The binder covered a mostly helical surface of Veg, a small protein from Bacillota, where the N-terminal helix lies beside a later helical turn and the loop that follows it. The binder was a nanobody of 121 residues. All structures and binding outcomes described here were predicted by computation, and none was measured.

Target sequence: MAGKEVLATIREDLEARVGQKVRLRANRGRKKILEKTGILEKTYPNIFVIRLEESRSPERRISFSYTDVLTNTVELTIEGENGIKRLGTRG

Starting nanobody: QVQLVESGGRLVQTGGSLRLSCAASGDTFSIAAVGWFRQAPGKEREFVAAIQIRGGFTYYADSVAGRFTISRDNAKNTVALQMNSLKPEDTAIYYCAAMTGEDPEELFKYWGQGTQVTVSS

A model of the two together, with the target as the first chain:
């Protein structure tokens, strides 16, 4: 299936970053923009899970597909030692 | 609705370089990502590289990482694949393909006709 390898590449990039703090910006349709920070908790074959940083209730988890990353439906940024890096990018 | 045309494939020597181009027309605003794929004789088509059109993020197969560079040329509505340090195993028909995100079951829906790259020893 065309495109499966590109999703695997995205998954591998995310697997290397499990446990790290991320900022996400996602358009979930119908003008629903989600901007949150959290921890990249785990990757699965088709989706990954972010544990959201919340102060009052049990921390929520949200999932996205790797296709969501490829289409820029979700933007993930790792807060790194030399500034902010976007997942799946070079330079 | 989206048409893609590859160009630039030819015969080159091992160690050489080659630049492929993928020209998009039609509903180009709807394109979310463009990828390059290749198919060698007797083998299945494989992913080579992809680029997000809006975000500019790039992704590469392990076999080409460090040798190939995918890029956008906004002035020409094209996506290019710069191929350096070519090897005989890079010999294949190279296809560009576009993703619009409208089909959840088929990631890359629109395909070019392919361009032949042959790397001789």
């Amino acid at each position: 299936m065309a495109g499966k390898e590109v999703l695997a590449t995205i998954r591998e990039d995310l697997e290397a970053r499990v446990g790290q703090k991320v900022r996400l910006r996602a358009n979930r349709g119908r003008k629903k923009i989600l901007e949150k920070t959290g921890i990249l908790e785990k990757t699965y074959p088709n989706i990954f899970v972010i544990r959201l940083e919340e102060s009052r209730s049990p921390e929520r988890r949200i999932s996205f597909s790797y296709t969501d990353v490829l289409t820029n439906t979700v933007e993930l940024t790792i807060e790194g030692e030399n500034g902010i890096k976007r997942l799946g990018t070079r330079g | 609705q989206v048409q893609l045309v590859e160009s630039g494939g030819r015969l080159v020597q091992t160690g050489g370089s080659l630049r492929l181009s993928c020209a998009a027309s039609g509903d180009t605003f709807s394109i979310a990502a463009v990828g390059w794929f290749r198919q060698a004789p007797g083998k299945e088509r494989e992913f080579v590289a992809a680029i997000q059109i809006r975000g500019g993020f790039t992704y590469y197969a392990d076999s080409v990482a460090g040798r190939f560079t995918i890029s956008r040329d906004n002035a020409k509505n094209t996506v290019a694949l710069q191929m350096n340090s070519l090897k005989p195993e890079d010999t294949a028909i190279y296809y560009c393909a576009a993703m619009t995100g409208e089909d959840p079951e088929e990631l890359f829906k629109y395909w070019g006709q392919g361009t032949q790259v042959t790397v001789s020893s």

Residues are numbered sequentially along each chain, without an antibody numbering scheme. In the starting model, the nanobody's framework residues F37, F47 and W111 lay against the beginning of Veg's first helix, while the three CDR loops reached across to the turn around Veg L70 and T71. Each swap below was made in the nanobody, and each variant was compared with the best design so far.

The first variant, F108H, altered a CDR3 phenylalanine that rested on Veg A2, G3 and L70. Predicted binding was weaker. The complex could not be placed reliably, but this patch offers little side-chain polarity and probably suited a smaller, more polar ring poorly.

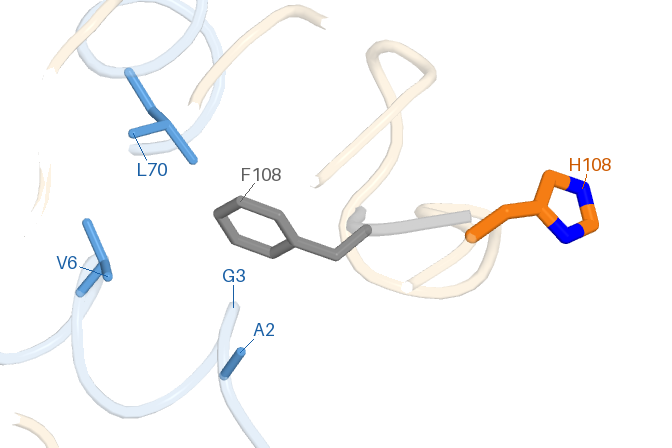
F108H beside Veg A2, G3, V6 and L70, with the old side chain gray, the new one orange and target residues blue, as in all close-ups. Each close-up shows one of several predicted models, with close polar atoms joined by dashes; some don't hold up in repeat predictions, and the text doesn't count them.

F108R put arginine against the same patch. It came out behind in the prediction, again with an uncertain pose. Together with histidine, this suggested that the site preferred a nonpolar side chain.

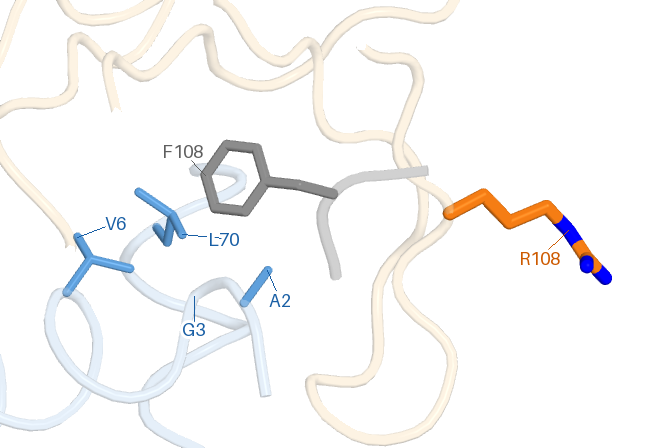
F108R, laid onto the earlier pose, with Veg A2, G3, V6 and L70.

F57L and Y59K were made together in CDR2, where F57 touched Veg R86 and T89, and Y59 lay across V6, I10, L70 and G88. Predicted affinity was lower. No dependable geometry emerged; a charge among hydrophobic residues was a plausible cost, although the swaps could not be separated.

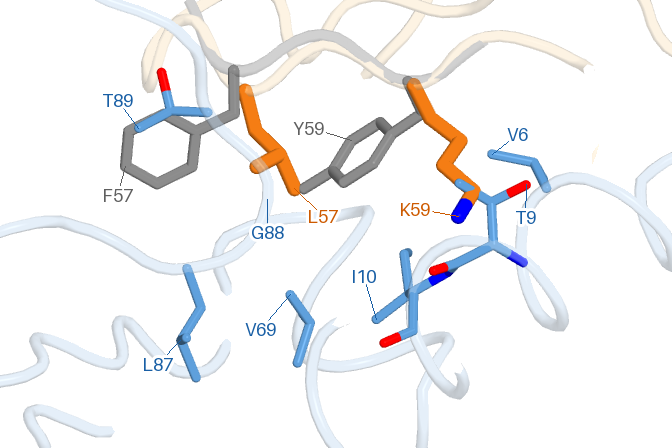
Y59K and F57L, laid onto the earlier pose, with Veg V6, I10, V69 and T89.

The next variant paired Y59F, which removed the hydroxyl from that tyrosine, with E105I, at a CDR3 glutamate that only grazed Veg M1. It was about level by the score. The pose was uncertain, but the result hinted that the hydroxyl was dispensable.

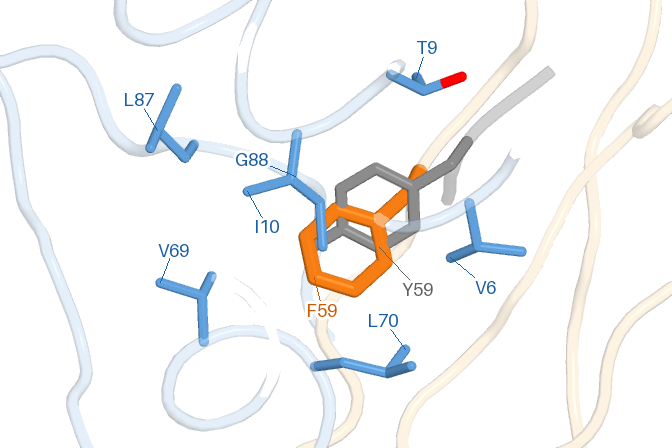
Y59F with Veg V6, I10, L70 and G88.

A33W enlarged a CDR1 alanine in contact with Veg L70, and Y59T shortened the tyrosine spanning V6 and I10. The pair was inferior by the score and gave no reliable pose. Tryptophan may have crowded L70, or threonine may have covered too little nonpolar surface.

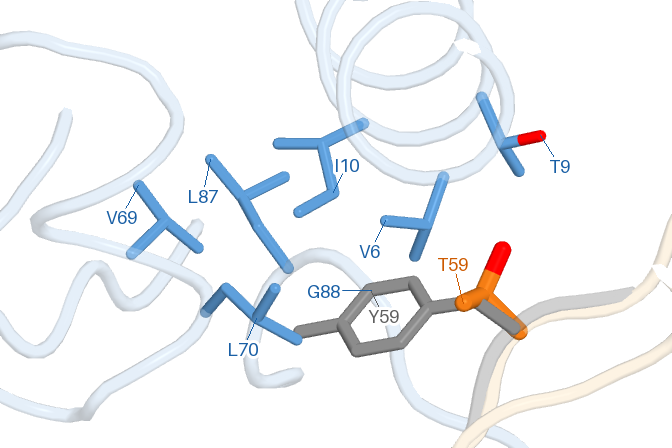
Y59T, laid onto the earlier pose, with Veg V6, T9, I10 and L70.

Y59D, at the same tyrosine, came with L107F, at a CDR3 leucine lying on Veg G3 and L7. Predicted binding was weaker, and the new contacts could not be assigned. Burying a carboxylate among nonpolar side chains is generally costly, though the larger ring at 107 may also have fitted badly.

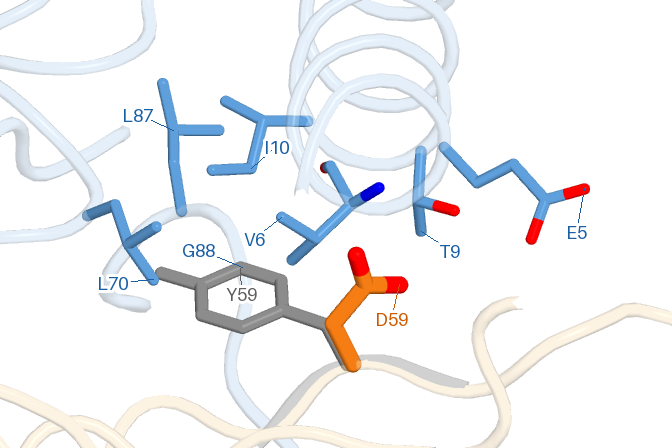
Y59D, laid onto the earlier pose, with Veg V6, T9, I10 and L70.

A32L changed a CDR1 alanine resting on Veg T71, and E102R reversed the charge of a CDR3 residue with no stable target contact. This variant came out ahead in the prediction and became the best design so far. L32 only brushed T71, whereas R102 lay against Veg T67 and T71, formed a salt bridge with D68 and hydrogen-bonded to T71 and T73. A long, positive hydrogen-bond donor suits this acidic, hydroxyl-rich edge, making arginine the likelier contributor, although neither swap was tested alone.

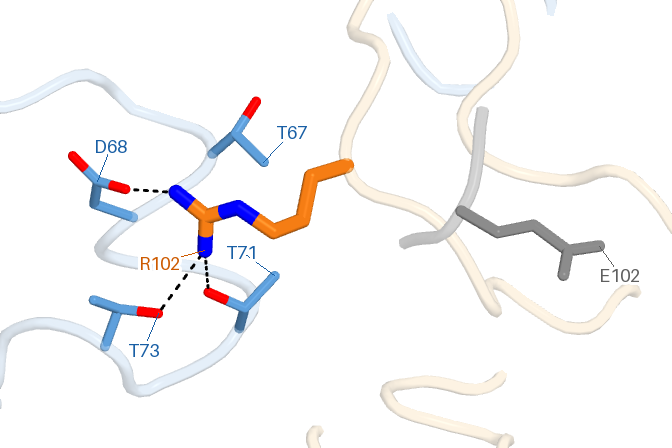
E102R with Veg T67, D68, T71 and T73, the old binder laid onto the new pose.

Q52N and Y59I followed in CDR2. Q52 hydrogen-bonded to the backbone of Veg V69 and L70 and touched L70 and N72, while Y59 now rested on I10, L70 and G88. Predicted binding was much stronger, and both swaps were carried forward. N52 kept the backbone bonds with a shorter side chain, and I59 settled on T9, I10 and D13 of Veg's first helix. Nanobody A33, F37 and F47 gained contacts with Veg L70, V6 and T9, respectively, while F57 left R86. The smaller residues may jointly have let the nanobody sit closer, with position 59 remaining hydrophobic.

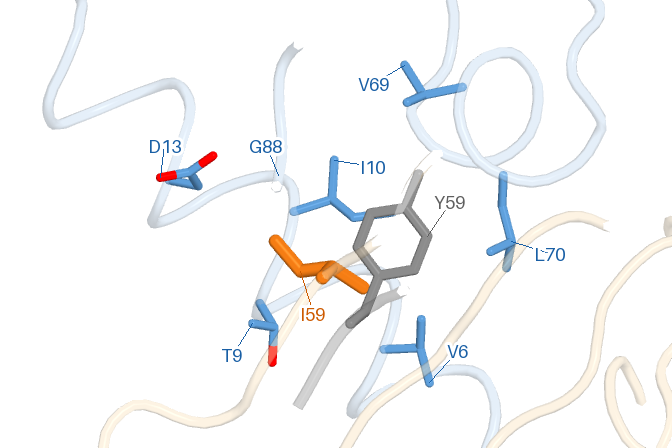
Y59I with Veg V6, T9, I10, D13 and L70.

The next variant combined F57I and R102K. By then F57 lay on Veg I10, V69, L87 and G88, and R102 touched T67 and T71 and hydrogen-bonded to T73. Predicted affinity was far lower. I57 contacted N72 instead of the hydrophobic cluster, K102 kept the packing but lost the hydrogen bond, and nanobody F108 came off Veg A2. Either swap could have been responsible.

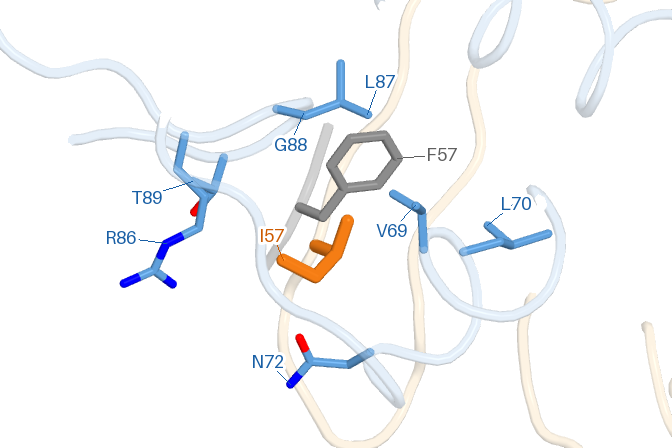
F57I with Veg V69, N72, L87 and G88.

F57I was then paired with L32Q, at the leucine that lightly touched Veg L70 and T71. The variant fell far behind in the prediction. Q32 rested on T71, but I57 moved to N72, R86 and T89, and nanobody F37, F47 and R102 lost contacts with Veg V6, T9 and T71, respectively. Departure from the cluster again looked a likely cost.

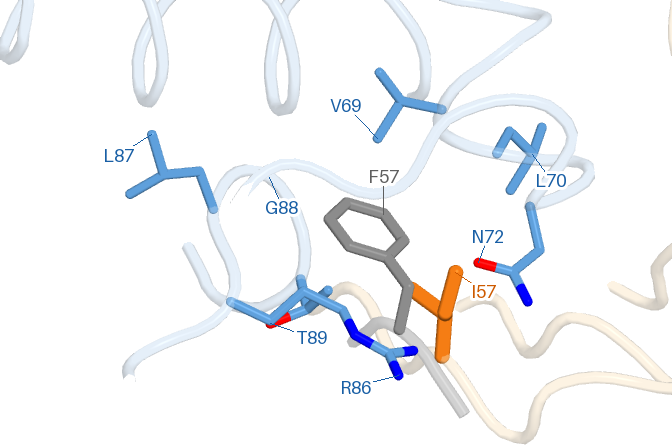
F57I with Veg V69, N72, R86 and T89.

R54K exchanged a CDR2 arginine that just reached Veg N72. Predicted binding was essentially unchanged, and the swap was not kept. K54 lay against N72, while nanobody R102 lost its contact with T67. This peripheral position apparently accepted either positive residue.

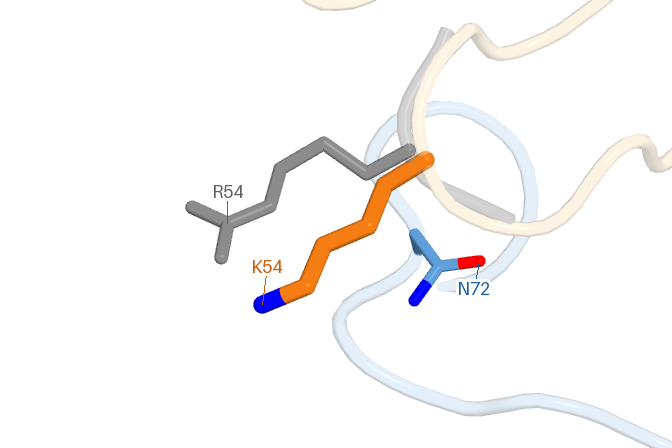
R54K with Veg N72.

T58N replaced a CDR2 threonine skimming Veg L87, G88 and T89. It was inferior by the score. N58 touched Veg R90 and nanobody N52 gained contact with T71, neither of which explained the loss. Threonine's preference for strand conformations may have helped hold its neighbours in place.

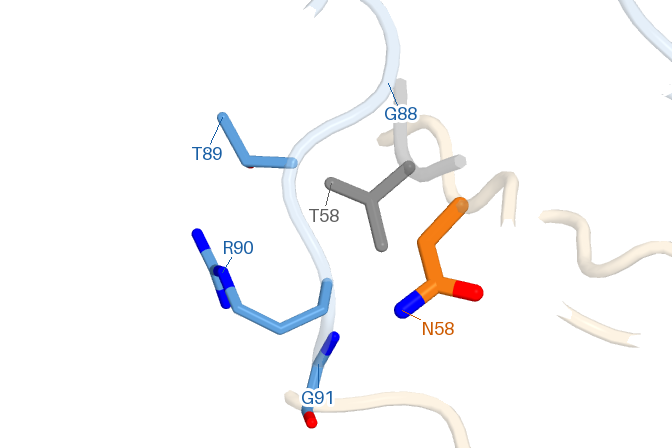
T58N with Veg G88, T89, R90 and G91.

A50S added a hydroxyl to a CDR2 alanine at the edge of Veg V6, while F57L replaced the ring on I10, V69, L87 and G88. Predicted binding was much weaker. S50 lightly touched V6 and L70, and L57 lay on V69 and T89. Nanobody D62 gained a salt bridge with Veg R90, but A33, F47 and F108 lost their respective contacts with Veg L70, T9 and V6, suggesting a looser central interface.

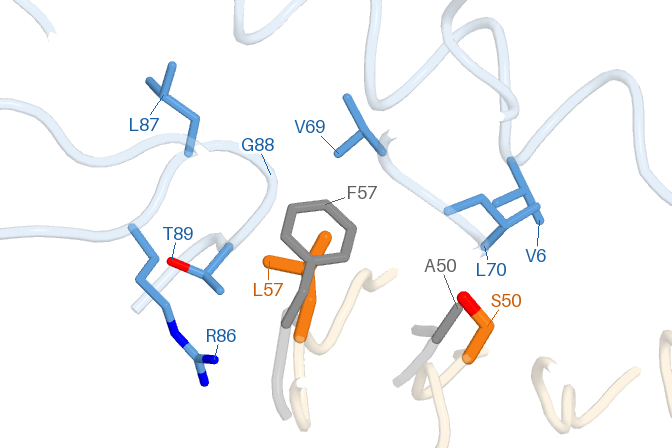
F57L and A50S with Veg V6, V69, L70 and T89.

F57L was also made alone, at the same ring. Predicted affinity was about the same, and phenylalanine was retained. L57 kept Veg L87 and G88, so an aromatic ring seemed unnecessary. The preceding loss therefore pointed to A50S, alone or in combination, perhaps because its hydroxyl faced nonpolar V6 and L70.

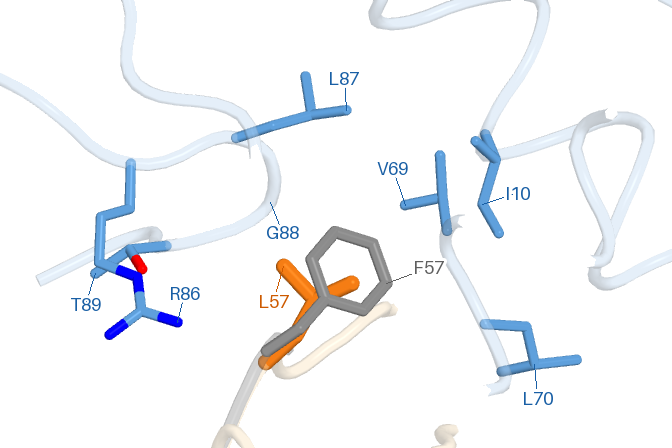
F57L with Veg I10, V69, L87 and G88.

N52Y replaced the asparagine bonded to the backbone of Veg V69 and L70, and F57I again replaced the ring in the hydrophobic cluster. The variant was far inferior by the score and had no trustworthy pose. Tyrosine probably could not reproduce the short amide's bonds, but its effect was inseparable from that of isoleucine.

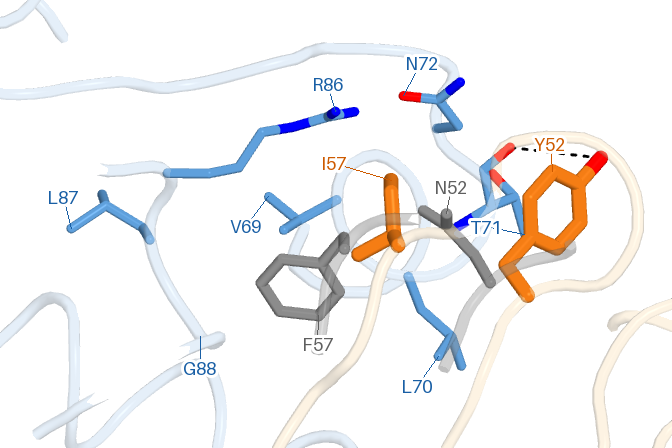
F57I and N52Y with Veg V69, L70, T71 and N72.

G55F gave a side chain to a CDR2 glycine in slight contact with Veg N72, E75 and R86. It came out behind in the prediction. F55 touched N72, and nanobody F57 shifted from Veg I10 toward R86 and T89. Nanobody A33 and F108 lost Veg L70 and A2, respectively, while the D62 salt bridge with Veg R90 reappeared. The added bulk, or the loss of glycine's flexibility, may have displaced the loop.

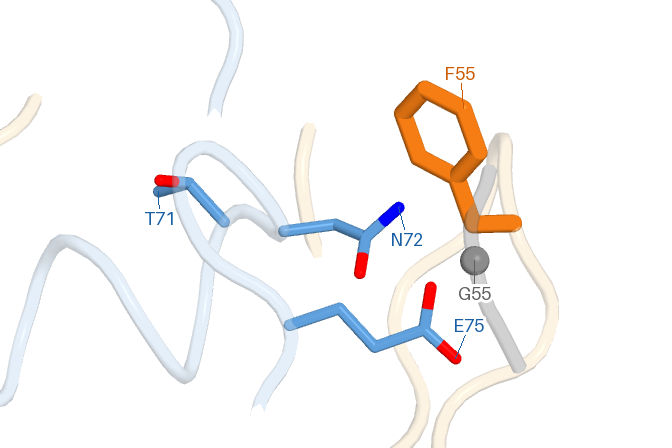
G55F with Veg T71, N72 and E75.

G55E, at the same glycine, was combined with E105Q, at a glutamate then without a lasting target contact. Predicted affinity was much lower. E55 touched Veg N72, and Q105 grazed M1 and K4. Nanobody F57 again left I10 for R86 and T89, and A33 again lost L70. The repeated shift suggested that position 55 accommodated side chains poorly; repulsion from Veg E75, or the second swap, may have added to the cost.

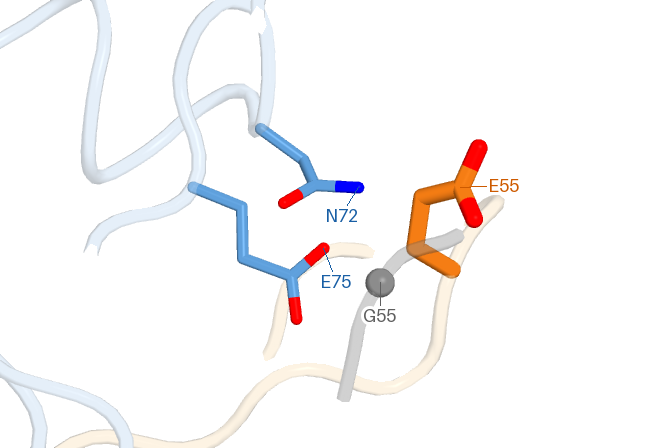
G55E with Veg N72 and E75.

M99V shortened a CDR3 methionine lying on Veg L70 and T71. Predicted binding was stronger, and this became the best design so far. V99 made only light contact with those residues, but nanobody L32 now rested on T71 and F108 on L70, while R102 lost T67. The compact valine probably left room for its neighbours to close in.

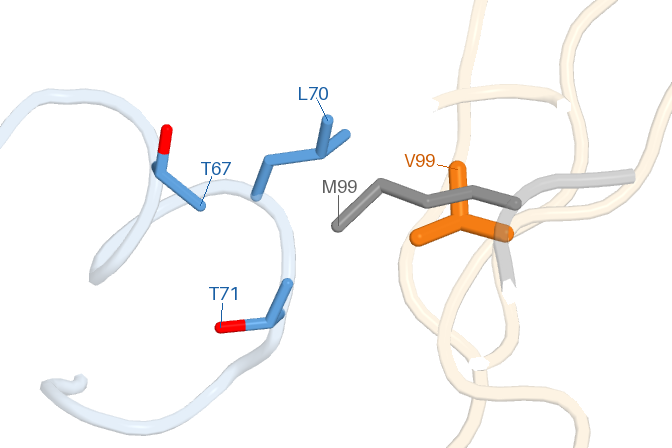
M99V with Veg T67, L70 and T71.

I53R, at a CDR2 residue with no persistent target contact, was paired with F57I, at the ring now touching Veg I10 and V69. The variant came out far behind in the prediction. R53 found no steady partner, and I57 touched V69 and L87 but not I10. Nanobody N52 exchanged its bond to the V69 backbone for one to N72, and F37 and F47 lost Veg V6 and T9. Since leucine had been tolerated, isoleucine's branching near the backbone may have been the difficulty, although F57I was never tested alone.

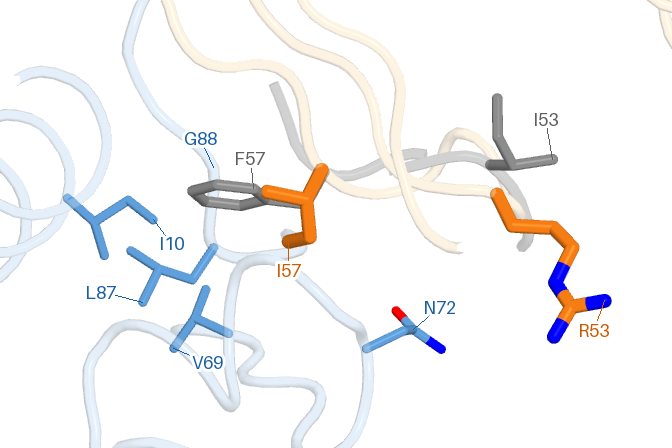
F57I and I53R with Veg I10, V69, N72 and L87.

The best design overall carried A32L, Q52N, Y59I, M99V and E102R. Its predicted binding was much stronger than that of the starting nanobody, and its interface was modelled with confidence, although nanobody D62 lay close to the like-charged Veg E12.

Final nanobody: QVQLVESGGRLVQTGGSLRLSCAASGDTFSILAVGWFRQAPGKEREFVAAINIRGGFTIYADSVAGRFTISRDNAKNTVALQMNSLKPEDTAIYYCAAVTGRDPEELFKYWGQGTQVTVSS

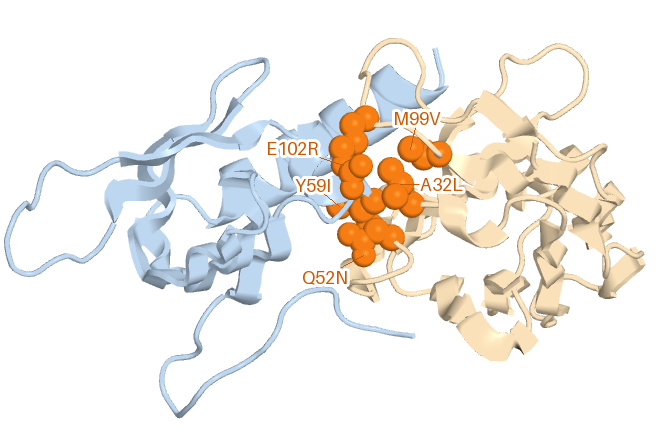
The final complex, with Veg pale blue, the nanobody pale orange and side chains that differ from the start as orange spheres.

The predictions favored nonpolar coverage of Veg's first helix, from A2 to I10, by nanobody F37, F47, L107, F108 and W111, with isoleucine at 59 and phenylalanine or leucine at 57. Around Veg V69, L70 and T71 they favored compact residues: alanine at 33 and 50, valine at 99, and asparagine at 52 to bond with the backbone. At the polar edge, the preferred design had arginine at 102 reaching Veg T73 and leucine at 32 on T71, and it retained G55 and T58 in CDR2. They disfavored histidine or arginine at 108, side chains at 55, and every combination containing isoleucine at 57 or a charged or small polar residue at 59. Contacts gained with Veg's C-terminal tail never made up, in these models, for packing lost on the first helix and L70.